The nanobody in this story covers a patch of Pseudomonas single-stranded DNA-binding protein built from strands and neighboring loops. The strands offer small polar side chains mixed with hydrophobic ones, while the loops present a lysine and a run of backbone groups available for hydrogen bonding.

Target sequence: MELKVEVEGIKKSGVSKSNTPYFILACYVVLPGVKHPQACDLFSDKALNPGTYDVPAAFSIKENRPHFELKLSEAKGSKIGQAA

Starting nanobody: QVQLVESGGGLVQAGDSLRLSCAASGLSLSYGAVGWFRQAPGREREFVASILGPDDDTYGTDSVKGRFAISRDNAKNTMYLQMNSLKPEDTAVYYCAAQGEGPGRGGYDYWGQGTQVTVSS

Backbone model:
């Protein structure tokens, strides 16, 4: 399952304790059953250029609770001005 | 094709300064993450310093803080490492690394071939 994610830009960046870069991306996410894109801050270990991406999503049950994972590192799509 | 080329290494004495350059082609250094790593003989490659995002936030490992400064010249598509107060323990091959554009695996996608820095006492 893939969700459409619009990346607006980098909201925050930093270096982890292991000295690797991380980014908090300001995004809009199109959720199933929700009419309008929803604002969401997403963690990424890579800076993504502004643009629209198809992002793999996984739903599961962990510890007897619904679990949702949005796999931003596997995002596919085009940058603004670089559509295929 | 993407290419990162380091320059500015050499043999110096303890207390000297050097400035390393990393020129990029086929990739803009102005967005994501760019940085320097080093590897001394018989040791694992270690992080030295980085410059992140469009705001040019900079980070450095504790052993180089106050001595090394990283900068980025977006017009020249070049990153620099100013190394002051060099010590023999700074002796290593220094590598430039850059994050690729667009989605993918995290971390640094592209690496230069390295430039040798040797600091004699």
């Amino acid at each position: 399952m893939e969700l459409k994610v619009e990346v607006e830009g980098i909201k925050k960046s930093g270096v982890s304790k292991s000295n690797t870069p991380y980014f908090i991306l300001a995004c809009y996410v199109v959720l199933p059953g929700v009419k309008h894109p929803q604002a969401c801050d997403l963690f990424s270990d890579k800076a993504l250029n502004p643009g629209t991406y198809d992002v793999p999503a996984a739903f599961s049950i962990k510890e007897n609770r619904p679990h949702f994972e949005l796999k931003l590192s596997e995002a596919k799509g085009s940058k603004i001005g670089q559509a295929a | 094709q993407v290419q990162l080329v380091e320059s500015g290494g050499g043999l110096v004495q303890a207390g000297d300064s050097l400035r390393l350059s990393c020129a990029a082609s086929g990739l803009s250094l102005s967005y994501g993450a760019v940085g320097w790593f080093r590897q001394a003989p018989g040791r694992e490659r270690e992080f030295v310093a980085s410059i992140l995002g469009p705001d040019d936030d900079t980070y450095g490992t504790d052993s180089v803080k106050g001595r090394f400064a990283i900068s980025r010249d977006n017009a020249k598509n070049t990153m620099y490492l100013q190394m002051n107060s060099l010590k023999p323990e700074d002796t290593a091959v220094y590598y430039c690394a850059a994050q690729g554009e667009g989605p993918g695996r995290g971390g640094y996608d592209y690496w230069g071939q390295g430039t040798q820095v040797t600091v004699s006492s």

Numbering runs sequentially along each chain, not by an antibody scheme. At the start, the binder's CDR2 lies against the strands around target S13, CDR3 follows the loop around target K46, and Y31 in CDR1 bridges the two regions. All structures are modeled, and each verdict on binding is predicted from the modeled interface, not measured. Each round mutates the parent sequence, meaning the best binder so far.

## Round 1: G102E+Y108D

In CDR3, the backbone of G102 hydrogen-bonds to target K46, and Y108 rests against target P21. With both made acidic, predicted binding is reduced. The variant has no reliable pose, though aspartate is plausibly a poor substitute for a ring lying against proline.

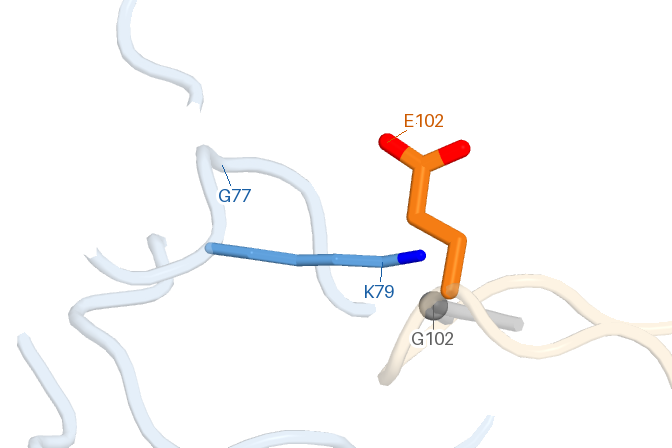
G102E overlaid on the parent's pose, with the old side chain gray, the new one orange, and target G77 and K79 blue. In every panel, a dashed line is a polar contact in that particular model; the text follows the consensus of the predictions, so the two can differ.

## Round 2: Y31G+G32N+D57Q+Y108R

Y31 contacts target I10, A47, L48 and N49, while G32 grazes target F23 and A47. D57 in CDR2 hydrogen-bonds to target S13, and Y108 meets target P21. The combination scores below the parent sequence, and its placement is uncertain. Removing the bridging ring of Y31 is a likely cost, but the four mutations cannot be separated.

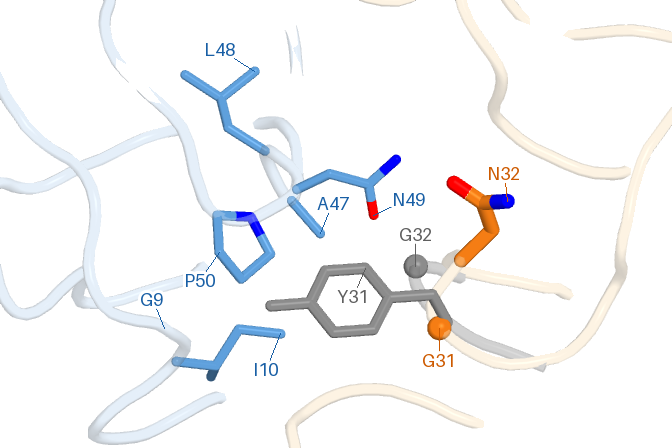
Y31G+G32N on the parent's pose, near target I10, A47, L48 and N49.

## Round 3: Y31N+V34A+L52F+E101P

Along with the bridging Y31, this round changes V34 in CDR1, which has no lasting contact, and L52 in CDR2, which lies on target S13, G14 and F23. E101 in CDR3 only brushes target K46 and N49. The set is predicted to be harmful. No dependable pose emerges, so lost packing at 31 and crowding at 52 are only possibilities.

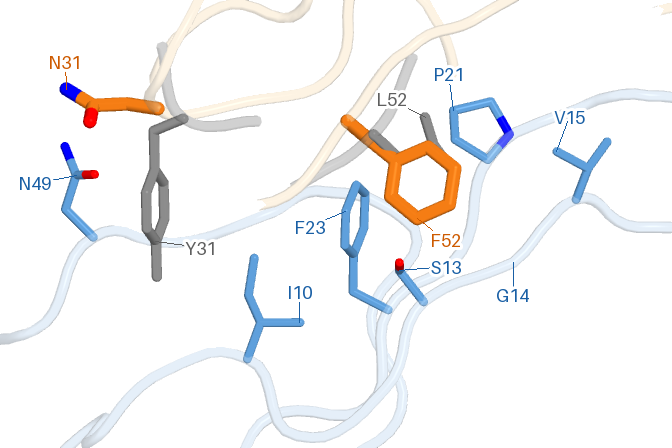
Y31N+L52F on the parent's pose, with target I10, S13, F23 and N49.

## Round 4: G100A+E101P

These CDR3 neighbors both skim target K46, and E101 also skims target N49. Predicted binding is improved, and the pair enters the parent sequence.

The backbone of A100 now hydrogen-bonds to target K46, and P101 lightly touches target A47 and N49. Binder G102 gains a backbone bond with target A47, while binder L52 loses its packing against target F23. Alanine and proline both restrict backbone motion, so together they may hold the loop in a shape suited to these bonds.

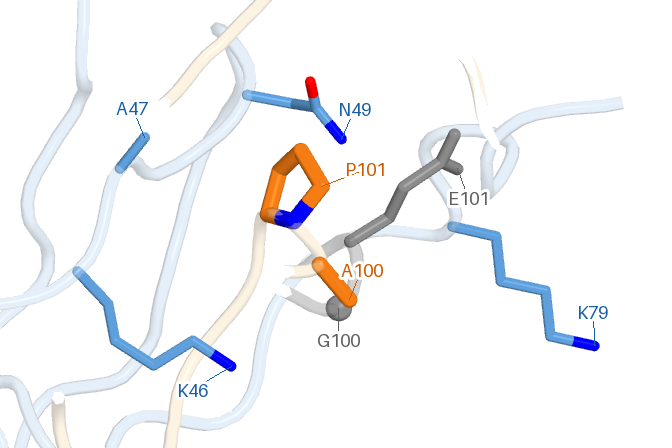
G100A+E101P beside target K46, A47 and N49.

## Round 5: A33D+Y59K+P103N+R105V

A33 in CDR1 sits on target P21. Y59 in CDR2 covers target G14 and V15 and bonds to the S13 backbone. In CDR3, P103 nestles among target L48, Y53 and A75, and R105 grazes target D45 and K46. This variant scores far below the parent sequence and has no trustworthy pose. Polar groups at 33 and 103 may suit their largely nonpolar surroundings poorly.

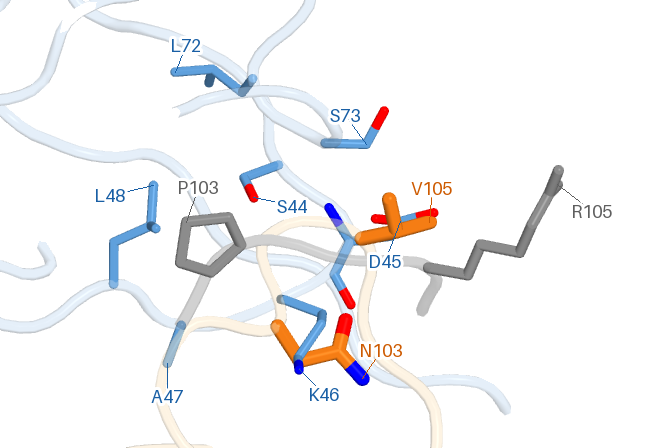
P103N+R105V on the parent's pose, near target D45, K46, L48 and S73.

## Round 6: Y31M+L52Y

Y31 by now adds a hydrogen bond to the target's L48 backbone, and L52 lies over target S13 and G14. Predicted binding is sharply reduced, with no clear placement. Methionine lacks tyrosine's ring and hydroxyl, and tyrosine may be too bulky at 52, so either could contribute.

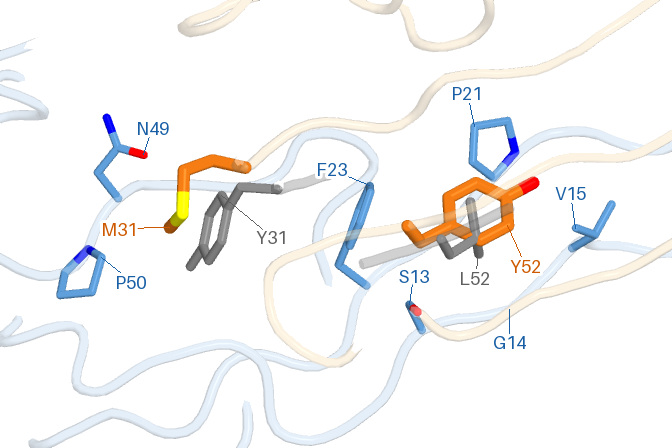
Y31M+L52Y with target S13, G14, F23 and N49.

## Round 7: G26L+P101S

G26 in CDR1 makes no stable contact, and P101 only brushes target A47 and N49. The pair is predicted to be very harmful, and the pose is unresolved. Contacts do not explain this, although losing proline's rigidity might.

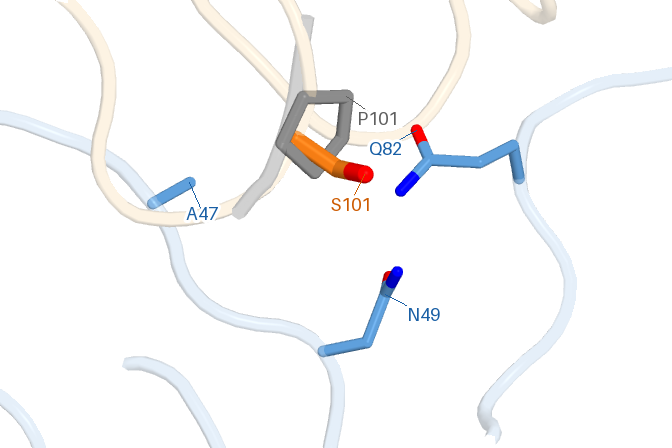
P101S on the parent's pose, near target A47 and N49.

## Round 8: D55E+G104S

D55 in CDR2 has no steady partner, while G104 in CDR3 pairs backbone to backbone with target S73. The result falls far below the parent sequence, without a reliable pose. Perhaps that bond needs a backbone shape or close approach that glycine allows best.

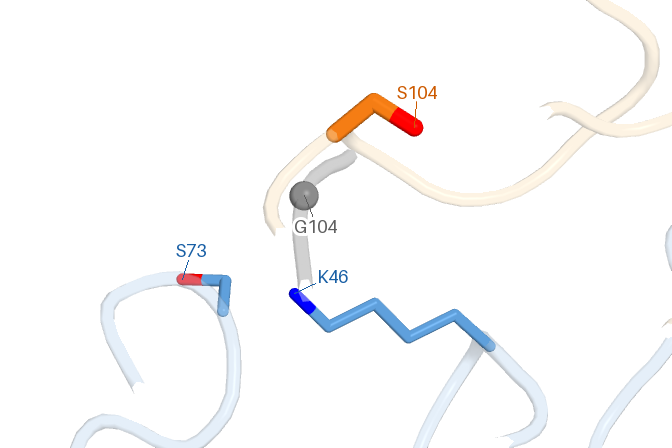
G104S beside target K46 and S73.

## Round 9: L52F+A100G

L52 contacts target S13 and G14, and the A100 backbone bonds to target K46. Predicted binding is greatly reduced, and the new contacts are uncertain. Glycine may loosen CDR3. An aromatic ring at 52 has also now appeared in three losing variants, though never alone.

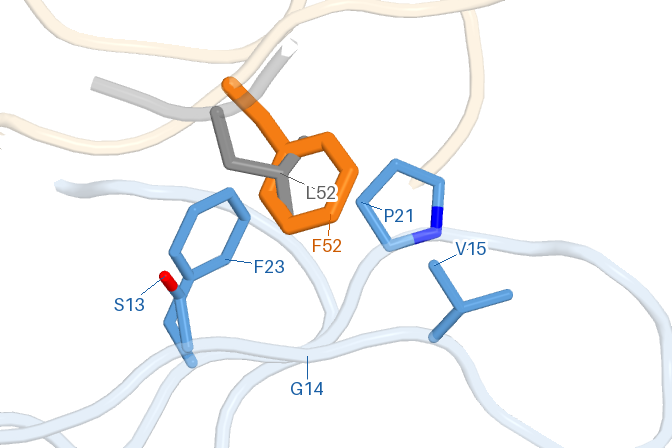
L52F among target S13, G14, V15, P21 and F23.

## Round 10: S28T+G102T

S28 in CDR1 has no lasting contact, whereas G102 uses its backbone to bond with target K46 and A47. The variant scores above the parent sequence and replaces it.

T28 still has no steady partner. T102 keeps the bond to target K46 and gives up the one to A47, while binder P101 now packs against target N49 and pairs with its backbone. Branched threonine may settle the loop into a better fit, although a contribution from S28T cannot be excluded.

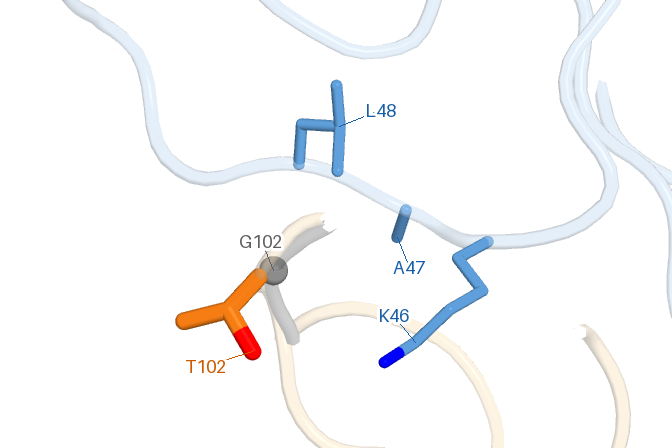
G102T next to target K46, A47 and L48.

## Round 11: P101K+P103A

P101 holds its new contacts with target N49, and P103 fits against target L48, Y53 and A75. Replacing both prolines is predicted to be strongly harmful. No convincing pose remains, probably because the loop loses stiffness and nonpolar packing together.

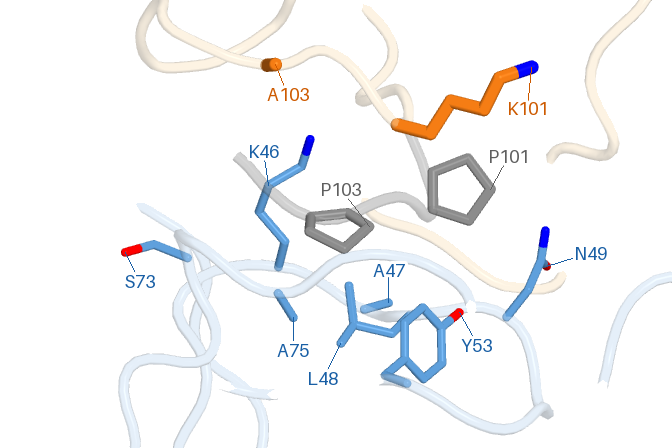
P101K+P103A on the parent's pose, with target L48, N49, Y53 and A75.

## Round 12: Q99N+G104N+G106E+G107D

In CDR3, Q99 lies along target K46 and bonds to the backbone of target D45 and A47. G104 pairs with target S73, G106 skims target D45 and K46, and G107 skims D45 too. Predicted binding is heavily reduced, leaving the pose in doubt. Asparagine may be too short at 99, the new acids may repel target D45, and losing three glycines could distort the loop.

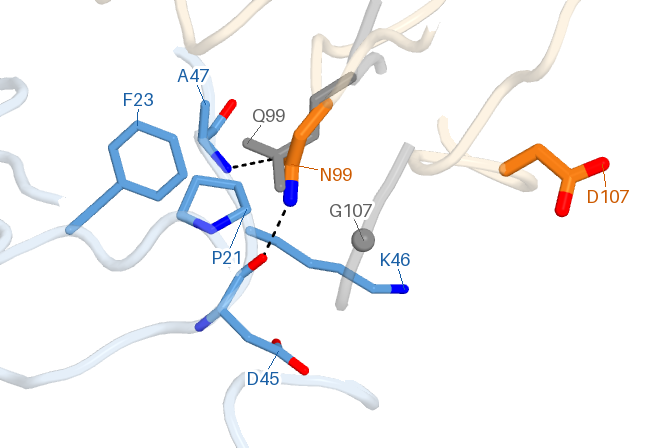
Q99N+G107D near target D45, K46 and A47.

## Round 13: G26K+D55H+Y59K+R105K

G26 and D55 lack steady contacts, Y59 rests on target G14 and V15, and R105 grazes target K46. Together the mutations are predicted to be helpful, and all four are carried forward.

H55 packs against target I10 and K11. K59 keeps contact with target V15 and hydrogen-bonds to target N19 and the S16 backbone, while binder D57 regains its bond to target S13. K26 and K105 add no contacts. The gain therefore probably comes from CDR2, where lysine's long stem can lie on valine while its amine reaches polar partners. Y59K was also in round 5, a reminder that a losing set does not condemn every member.

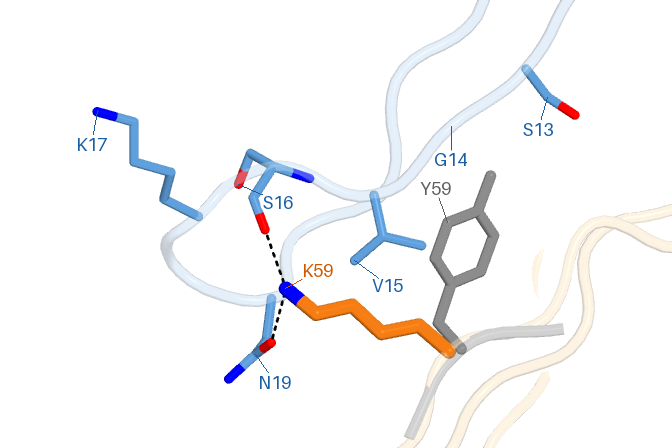
Y59K beside target V15, S16 and N19.

## Round 14: H55G+K59Y+T102G+P103V

H55 touches target I10 and K11, and K59 engages target V15, S16 and N19. T102 bonds to target K46, and P103 meets target L48, Y53 and A75. The variant scores far below the parent sequence.

G55 loses contact, Y59 keeps only target V15, G102 trades target K46 for A47, and V103 no longer reaches target L48. Binder Q99 gains a bond to the target's A47 backbone, but binder L52 loses target V15 and P21, and binder A100 loses its bond to target K46. Losses across both loops probably add up.

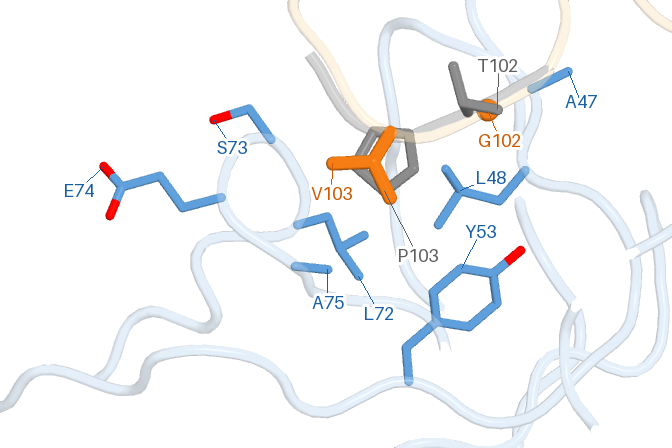
T102G+P103V with target A47, L48, Y53 and A75.

## Round 15: L52E+D109S

L52 now spans target S13, G14, V15, P21 and F23, and D109 in CDR3 forms a salt bridge with target K46. Predicted binding is severely reduced, with no dependable pose. Placing a charge on a hydrophobic patch and removing the lysine's charge partner are both plausible causes.

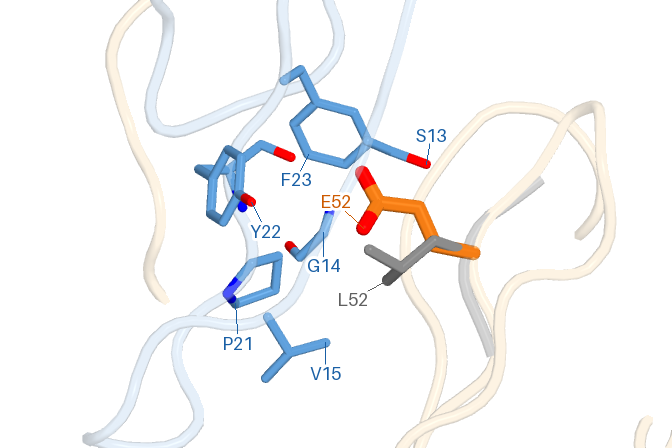
L52E on the parent's pose, among target V15, P21 and F23.

## Round 16: K59Y+A100G

K59 contacts target V15, S16 and N19, and A100 bonds to target K46. Restoring both starting residues is predicted to be very harmful.

The pose shifts. Y59 covers target G14 and V15 and bonds to the S13 backbone, giving up S16 and N19. G100 merely brushes target K46, and binder L52 loses target V15. This supports the value of K59 and A100 without saying which matters more.

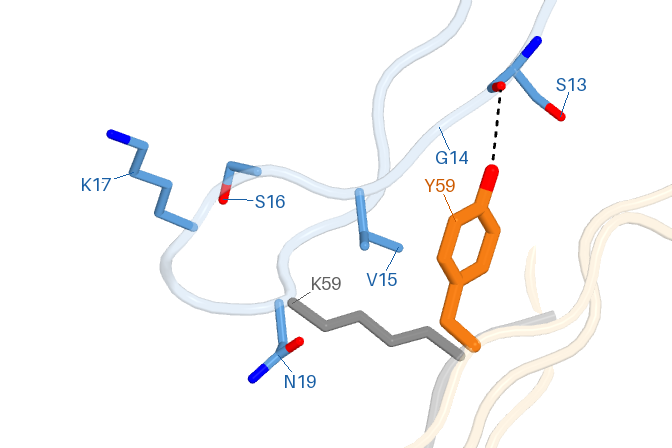
K59Y near target S13, V15, S16 and N19.

## The resulting design

The best design is that of round 13, carrying G26K+S28T+D55H+Y59K+G100A+E101P+G102T+R105K. It scores far above the starting nanobody, and its interface is modeled with confidence.

Final sequence: QVQLVESGGGLVQAGDSLRLSCAASKLTLSYGAVGWFRQAPGREREFVASILGPHDDTKGTDSVKGRFAISRDNAKNTMYLQMNSLKPEDTAVYYCAAQAPTPGKGGYDYWGQGTQVTVSS

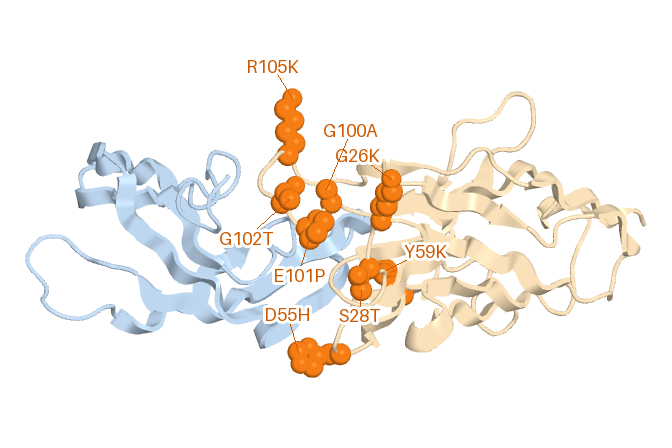
The whole final complex, with the target pale blue, the binder pale orange, and side chains changed from the start as orange spheres.

## What this target wants

Along the target's D45 to N49 loop, the predictions favor a CDR3 that bonds through its backbone, apparently helped by the restrained binder run of A100, P101 and T102. Target K46 is the hub, engaged by binder Q99, A100, T102 and the acidic D109. Proline suits binder position 103, against target L48, Y53 and A75, followed by a glycine that pairs with target S73.

On the strands, the predictions favor a mid-sized hydrophobic leucine at binder position 52, histidine at 55, a hydrogen-bonding aspartate at 57 and a long lysine at 59. The ring of binder Y31 links strand and loop, while binder A33 and Y108 cover target P21.

Because mutations always came in groups, the cautions are inferences. The predictions disfavor aromatic or acidic residues at binder position 52, charges facing target P21, and replacing binder Y31 or G104. They also argue against removing the CDR3 prolines or the salt bridge to target K46.